Reading mutations in a minibinder against a bacterial DNA base-flipping protein

The target is a DNA base-flipping protein from bacteria, and the binder is a helical minibinder of 69 residues.

Target sequence: MSEVDNFRQRVFQILAAIPEGQVTTYGDVAKLAGSPRAARQVGGVLKKLPEGSTLPWYRVVNRHGEISLQGEDFKRQRQALLAEGIIFQKGKIDLLKYGWKL

Starting binder sequence: PPPSAEAQIRTLMKLFRLVGQGMSPEELYEQKKIYAKYFRRILAGARGEPVPETTDEEDDELFEEFLRQ

Structure prediction before any mutation:
């Protein structure tokens, strides 16, 4: 399996472990996947998930607790997080409260 | 409710084993250092204490002990 495929699979394994009602950051996913400087590549992997994927891509936000996506993707992620009981204050999620307690 | 420290450790160990599949010894060494930081955060949080400063050797020994379980 190529190095790109290996990284992608590691990201999937990490996503599958994030509990409902909690979030993590692109940076933490990159670190846990073995590539601590690859937060942008995590974003790329999440964008290319197949339609119908059950992996919780929406539980990943930026280091400020904000959704970094725009337009329809922003709305989908926000709706998914609201459905899990996460509250936004001034467009931000409180990472102390909702951050993955790993 | 937040997971217990034991549950957090089990999750972290499961991820380490899954993510480490196919890594070289050098890659695993670096990965252990990353995961040891998460271990220390969990343990310190469970005790209400600041995260301690430890040597790489101390981190490796602790982590290897958990891996053997």
């Amino acid at each position: 399996m190529s190095e790109v495929d290996n990284f992608r699979q590691r990201v999937f394994q990490i996503l599958a472990a994030i509990p409902e009602g909690q979030v993590t950051t692109y940076g933490d996913v990159a670190k846990l996947a073995g590539s601590p400087r690859a937060a942008r590549q995590v974003g790329g992997v999440l964008k290319k998930l197949p339609e119908g994927s059950t992996l919780p891509w929406y539980r990943v936000v930026n280091r400020h607790g904000e959704i970094s996506l725009q337009g329809e993707d922003f709305k989908r992620q926000r709706q998914a997080l609201l459905a899990e009981g996460i509250i936004f204050q001034k467009g931000k999620i409180d990472l102390l409260k909702y951050g993955w307690k790993l | 409710p937040p997971p217990s420290a034991e549950a957090q450790i089990r999750t972290l160990m499961k991820l380490f084993r899954l993510v480490g599949q196919g890594m070289s010894p050098e890659e695993l060494y670096e990965q252990k250092k990353i995961y040891a930081k998460y271990f220390r955060r969990i343990l310190a949080g469970a005790r209400g204490e600041p995260v301690p400063e430890t040597t790489d050797e101390e981190d490796d020994e602790l982590f290897e002990e958990f891996l053997r379980q």

The site on the target includes two helical stretches, one bearing Arg10, Gln13, Ile14 and Ala17, the other Asp28, Lys31, Leu32 and Ala33. Loops contribute Gln22, Gly34 and Pro36, along with Trp100, Lys101 and Leu102 at the end of the chain. This surface mixes hydrophobic side chains with charged and polar groups, and the binder meets it with helices 1 and 2.

Every structure and every change in binding described here comes from computation, not measurement. Each trial makes a mutation in the incumbent, the best design so far, and is judged against it.

Trial 1. Does mutating binder Leu15 to Tyr, in helix 1, improve predicted binding to the target? Result: No, it makes it much worse. Leu15 nestles against the target's Gln13, Ile14, Ala17 and Trp100, but with tyrosine there the binder cannot be placed reliably on the target. A likely reason is that this largely hydrophobic patch fits leucine and accommodates neither a bigger ring nor its polar hydroxyl. The incumbent keeps Leu15.

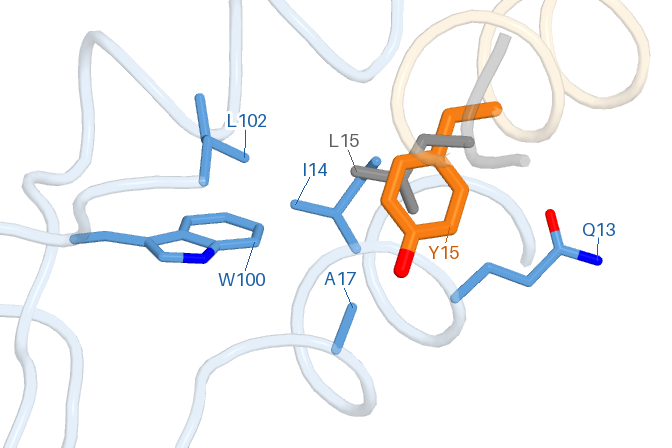
Binder Leu15 to Tyr, with the old side chain in gray, the new one in orange, and target residues Gln13, Ile14, Ala17, Trp100 and Leu102 in blue. In every panel, a dashed line is a polar contact in that particular model; the text follows the consensus of the predictions, so the two can differ.

Trial 2. Would binder Tyr38 to Glu, in helix 2, be a gain or a loss for predicted binding? Result: A loss. Tyr38 forms a hydrogen bond to target Asp28 and rests against target Leu32. Glutamate keeps neither contact and lies against target Leu102. The mutation removes an aromatic surface and puts a negative charge near the negative Asp28, and either could account for the decline. Tyr38 stays.

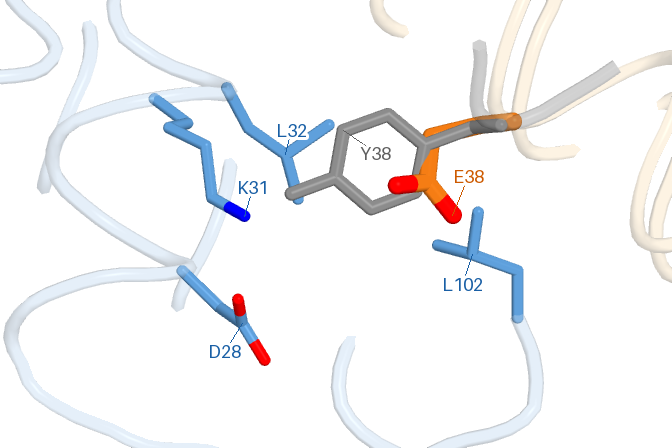
Binder Tyr38 to Glu, shown with target Asp28, Lys31, Leu32 and Leu102.

Trial 3. How would you classify predicted binding after binder Pro1 to Ser, in the loop that begins the chain: increased, decreased or unchanged? Result: Increased, and by a large margin. Neither proline nor serine makes lasting contact with the target, so the contacts do not explain the gain. Serine is more polar and more flexible, but whether that matters here is unknown. The Ser1 variant becomes the incumbent.

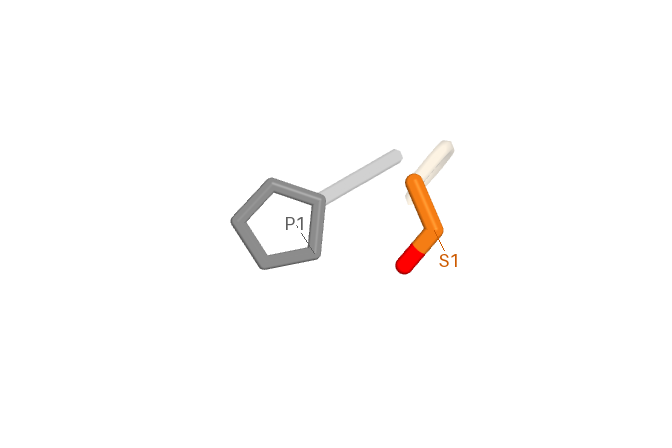
Binder Pro1 to Ser, with no target residue near enough to be drawn.

Trial 4. What consequence does binder Tyr35 to Asn, in helix 2, have for binding? Result: Binding is predicted to become much weaker. Tyr35 both leans on target Leu32 and forms a hydrogen bond to its backbone. With asparagine, no dependable bound arrangement emerges. Asparagine can form hydrogen bonds too, but it is probably too short to reach the same partner, and it lacks the ring's broad surface. The incumbent retains Tyr35.

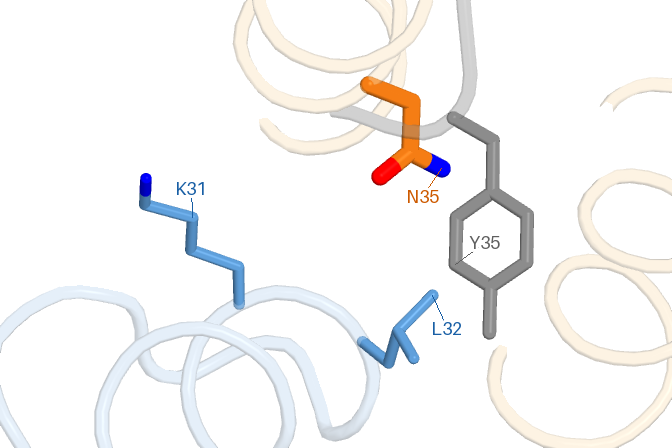
Binder Tyr35 to Asn, beside target Lys31 and Leu32.

Trial 5. Is the variant with binder Val19 to Tyr, in helix 1, predicted to bind the target more strongly? Result: No, it appears to bind far more weakly. Val19 sits against target Arg10, Ile14 and Ala33, touching both helical stretches of the site. With tyrosine, the binder's position becomes uncertain. The space between these target residues plausibly suits a compact hydrophobic side chain, and a long aromatic one may hold the two proteins apart. Val19 is kept.

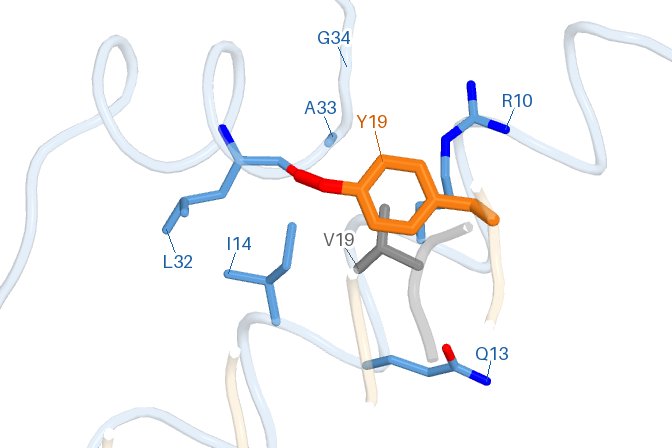
Binder Val19 to Tyr, among target Arg10, Gln13, Ile14, Leu32, Ala33 and Gly34.

Trial 6. Does mutating binder Tyr35 to Ala improve predicted binding? Result: No, it makes it much worse. The modelled complex is no longer trustworthy once the tyrosine, with its packing and backbone hydrogen bond at target Leu32, is cut back to a methyl group. Alanine suits helices much better than asparagine does, yet both fare badly. That points to the missing tyrosine contacts as the shared cause, more than to a weakened helix. The incumbent is unchanged.

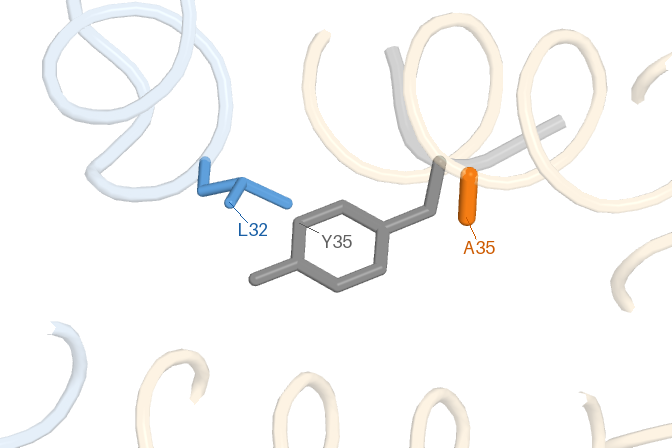
Binder Tyr35 to Ala, next to target Leu32.

Trial 7. Would binder Leu12 to Trp, in helix 1, be a gain or a loss for predicted binding? Result: A large loss. Leu12 makes a hydrophobic contact with target Leu102, whereas the tryptophan variant finds no convincing placement. Tryptophan is also hydrophobic, so the trouble probably lies in its size and rigid, flat shape. Extra nonpolar surface is useful only where there is room for it. Leu12 remains.

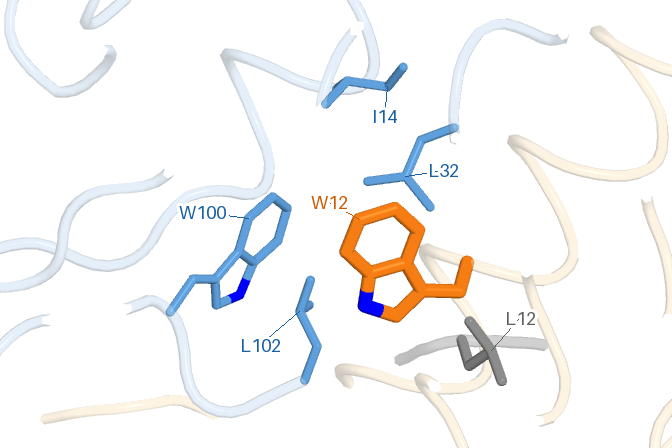
Binder Leu12 to Trp, shown with target Ile14, Leu32, Trp100 and Leu102.

Trial 8. Is predicted binding increased, decreased or unchanged by binder Thr11 to Ile, in helix 1? Result: Decreased. Thr11 lies against target Leu102 and forms a hydrogen bond to its backbone, while isoleucine only grazes target Ala17 and Trp100. Target Leu102 also loses its contact with binder Gln8 and picks one up with binder Arg41. Isoleucine branches as threonine does but has no hydroxyl, which suggests that the smaller, polar residue better holds the end of the target chain. The incumbent keeps Thr11.

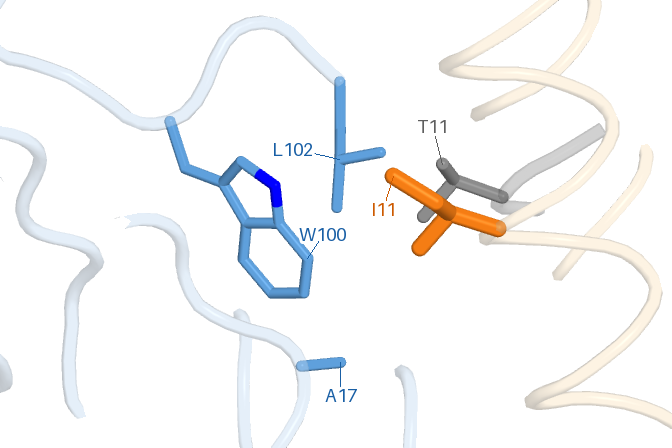
Binder Thr11 to Ile, near target Ala17, Trp100 and Leu102.

Trial 9. What consequence does binder Gln31 to Leu, in helix 2, have for binding? Result: Binding is predicted to become stronger. Gln31 forms hydrogen bonds to the backbone of target Leu32 and Gly34, and leucine merely brushes the same residues, so the contacts alone do not account for the gain. Perhaps those bonds did little to repay the cost of stripping water from glutamine, or perhaps leucine steadies the helix. Leu31 joins Ser1 in the incumbent.

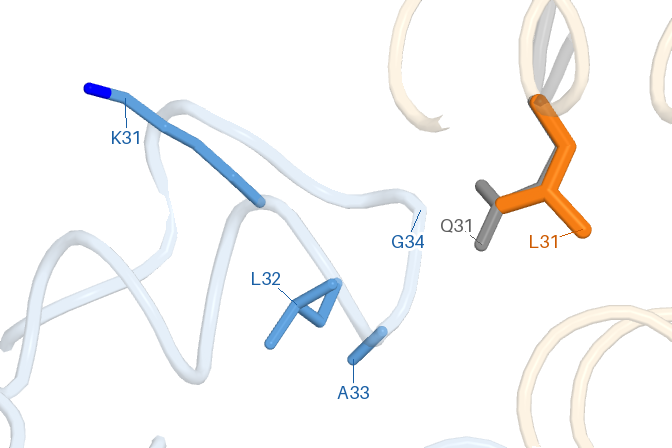
Binder Gln31 to Leu, alongside target Lys31, Leu32, Ala33 and Gly34.

Trial 10. Is the variant with binder Gln8 to Val, in helix 1, predicted to bind more strongly? Result: No, it appears comparable. Gln8 rests against target Lys101, and valine makes glancing contact with target Lys101 and Leu102. Swapping a long polar side chain for a short hydrophobic one to so little effect suggests that this contact contributes little. Gln8 stays in the incumbent.

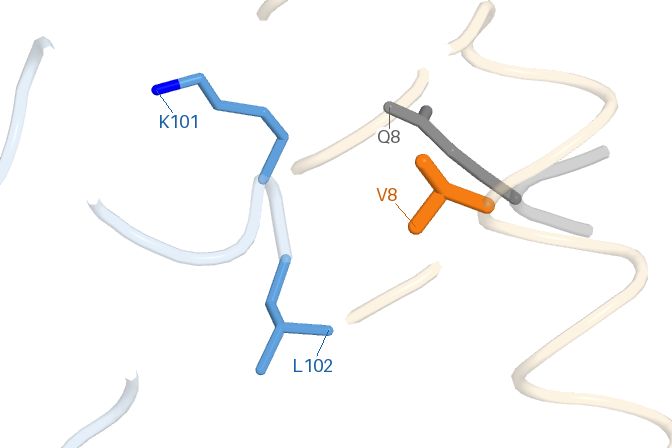
Binder Gln8 to Val, with target Lys101 and Leu102.

Trial 11. Does mutating binder Leu12 to Pro improve predicted binding? Result: No, it makes it much worse. Proline still meets target Leu102, as leucine did, but over in helix 2 binder Tyr38 stops pressing against target Asp28. Proline lacks the backbone amide hydrogen that a helix needs, so it may distort helix 1 and shift the wider interface. The incumbent keeps Leu12.

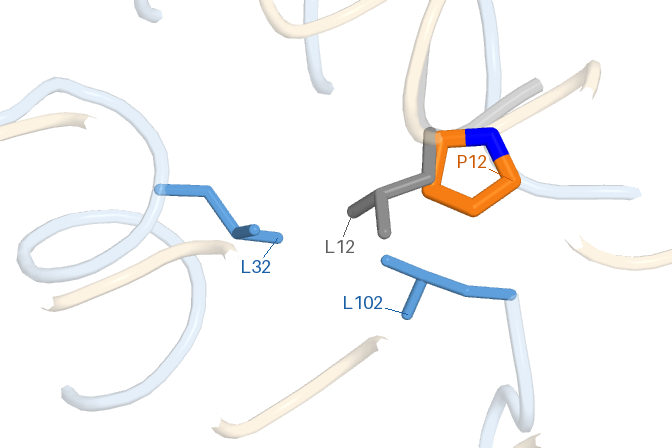
Binder Leu12 to Pro, shown with target Leu32 and Leu102.

Trial 12. Would binder Phe66 to Tyr, in helix 3, be a gain or a loss for predicted binding? Result: A gain. Neither ring touches the target consistently, although elsewhere binder Gln8 acquires a hydrogen bond to the backbone of target Lys101. The added hydroxyl presumably acts indirectly, perhaps through the way helix 3 sits in the binder, and the new bond may simply accompany the improvement. Tyr66 is carried forward with Ser1 and Leu31.

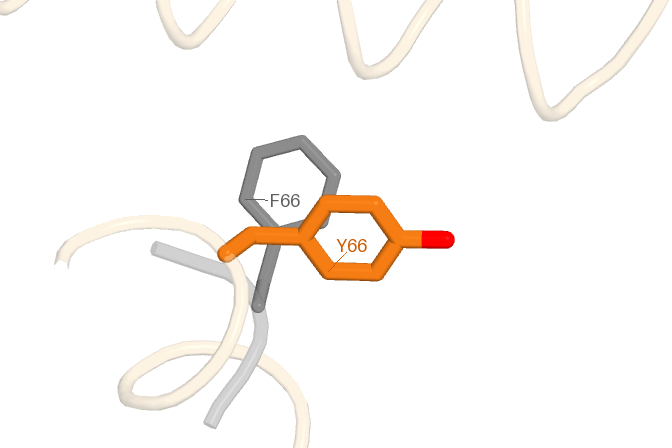
Binder Phe66 to Tyr, with no target residue close enough to appear.

Trial 13. How would you classify predicted binding after binder Glu65 to Ala, in helix 3: increased, decreased or unchanged? Result: Decreased. Position 65 has no stable contact with the target before or after. Elsewhere, binder Gln8 loses its hydrogen bond to the backbone of target Lys101, and binder Tyr38 loses contact with target Lys31. Binder Arg41 also ceases to sit near Lys31, which should ease repulsion between their positive charges. These shifts pull in opposite directions, so they suggest an indirect effect without settling its cause. Glu65 is retained.

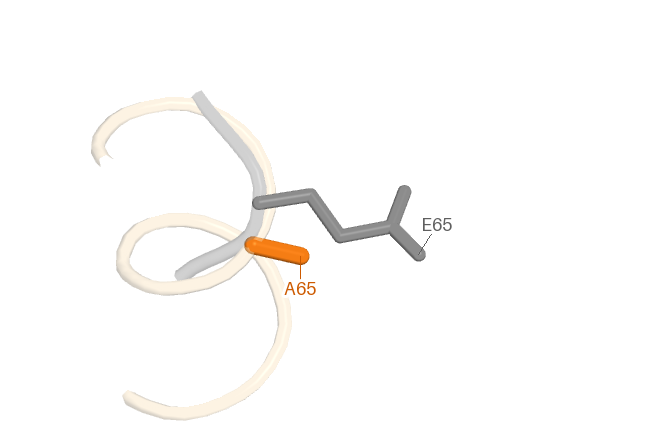
Binder Glu65 to Ala, too far from the target for any of its residues to be drawn.

Trial 14. What consequence does binder Asp60 to Val, in helix 3, have for binding? Result: Binding is predicted to become stronger. Neither residue holds a contact with the target, and binder Gln8 gives up both its packing against target Lys101 and its hydrogen bond to that residue's backbone. The contacts therefore leave the gain unexplained. Since that bond disappears here and in trial 13 with opposite outcomes, it seems a poor guide to a design's standing. Val60 enters the incumbent.

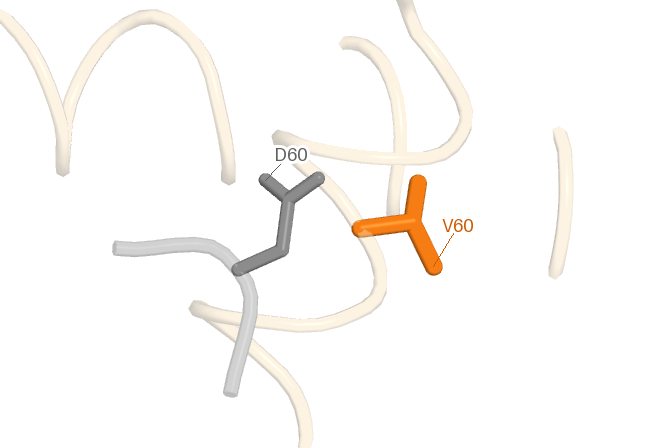
Binder Asp60 to Val, with the old binder overlaid on the new pose and no target residue near enough to show.

Trial 15. Is the variant with binder Tyr35 to Ile predicted to bind more strongly? Result: No, it appears to bind far more weakly. Isoleucine only skims target Leu32, and its side chain cannot form the hydrogen bond to the backbone. Binder Tyr38 also loses its packing against target Asp28, while binder Gln8 regains its bond to the backbone of target Lys101. Polar, small and branched hydrophobic replacements have all done badly at position 35, which suggests that it needs tyrosine's combination of reach, ring and hydroxyl. Tyr35 stays.

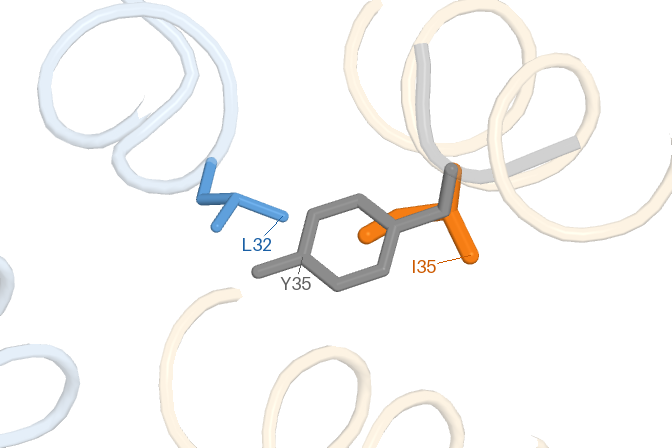
Binder Tyr35 to Ile, beside target Leu32.

Trial 16. Does mutating binder Ala7 to Val, in helix 1, improve predicted binding? Result: No, it is roughly neutral. Alanine and valine each make only faint contact with target Leu102. The position seems to lie at the rim of the interface, where a little extra bulk neither fills a gap nor causes a clash. The incumbent keeps Ala7.

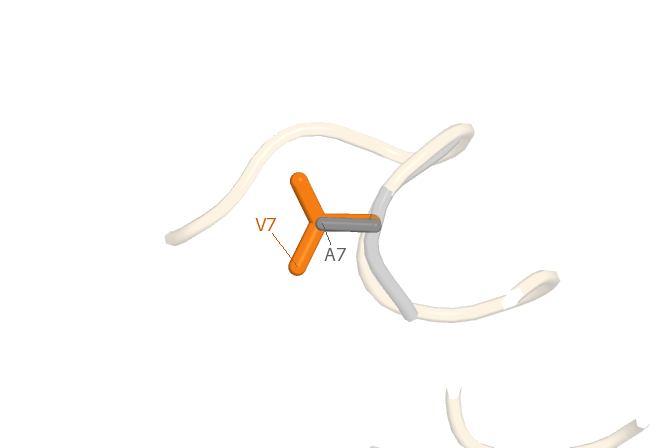
Binder Ala7 to Val, with no target residue within drawing distance.

The best design overall is the incumbent from trial 14, which carries Pro1 to Ser, Gln31 to Leu, Asp60 to Val and Phe66 to Tyr. It ranks far above the starting design in predicted binding, and its interface is modelled with confidence.

Final binder sequence: SPPSAEAQIRTLMKLFRLVGQGMSPEELYELKKIYAKYFRRILAGARGEPVPETTDEEDVELFEEYLRQ

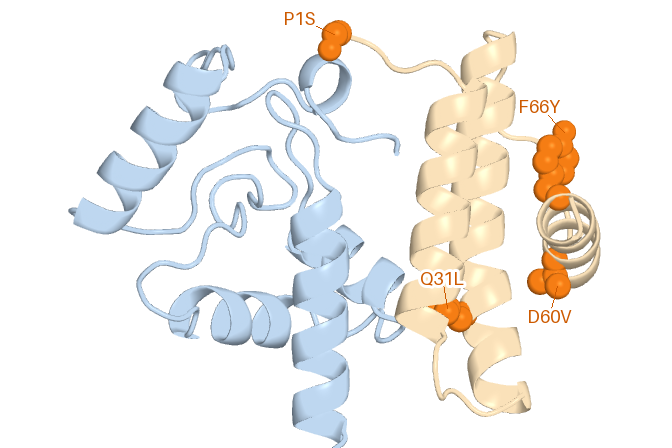
The whole final complex, with the target in pale blue, the binder in pale orange and the side chains that differ from the start as orange spheres.

What, then, does this target want from a binder? On helix 1, the predictions favor aliphatic side chains of moderate size: Leu12 against target Leu102, Leu15 against target Ile14, Ala17 and Trp100, and Val19 against target Arg10, Ile14 and Ala33. They prefer the small, polar Thr11 to isoleucine beside target Leu102, while binder positions 7 and 8 tolerate valine.

On helix 2, they favor tyrosines that combine packing with hydrogen bonding. Binder Tyr35 bonds to the backbone of target Leu32, and binder Tyr38 bonds to target Asp28 while lying against Asp28, Leu32 and Leu102. Binder Ile34 meets target Lys31, Gly34 and Pro36, binder Arg41 sits near the similarly charged target Lys31, and the binder's loop residue Met23 touches target Arg10, but no trial tests these positions. Leucine is preferred to glutamine at binder position 31, so not every hydrogen bond needs preserving. Away from the interface, the predictions favor Ser1, Val60, Glu65 and Tyr66 in the binder, for reasons the contacts leave open.

The changes to avoid, on these predictions, are large aromatic rings at binder positions 12, 15 and 19, proline within helix 1, an acidic residue facing target Asp28, and the loss of either Tyr35 or Tyr38 from the binder.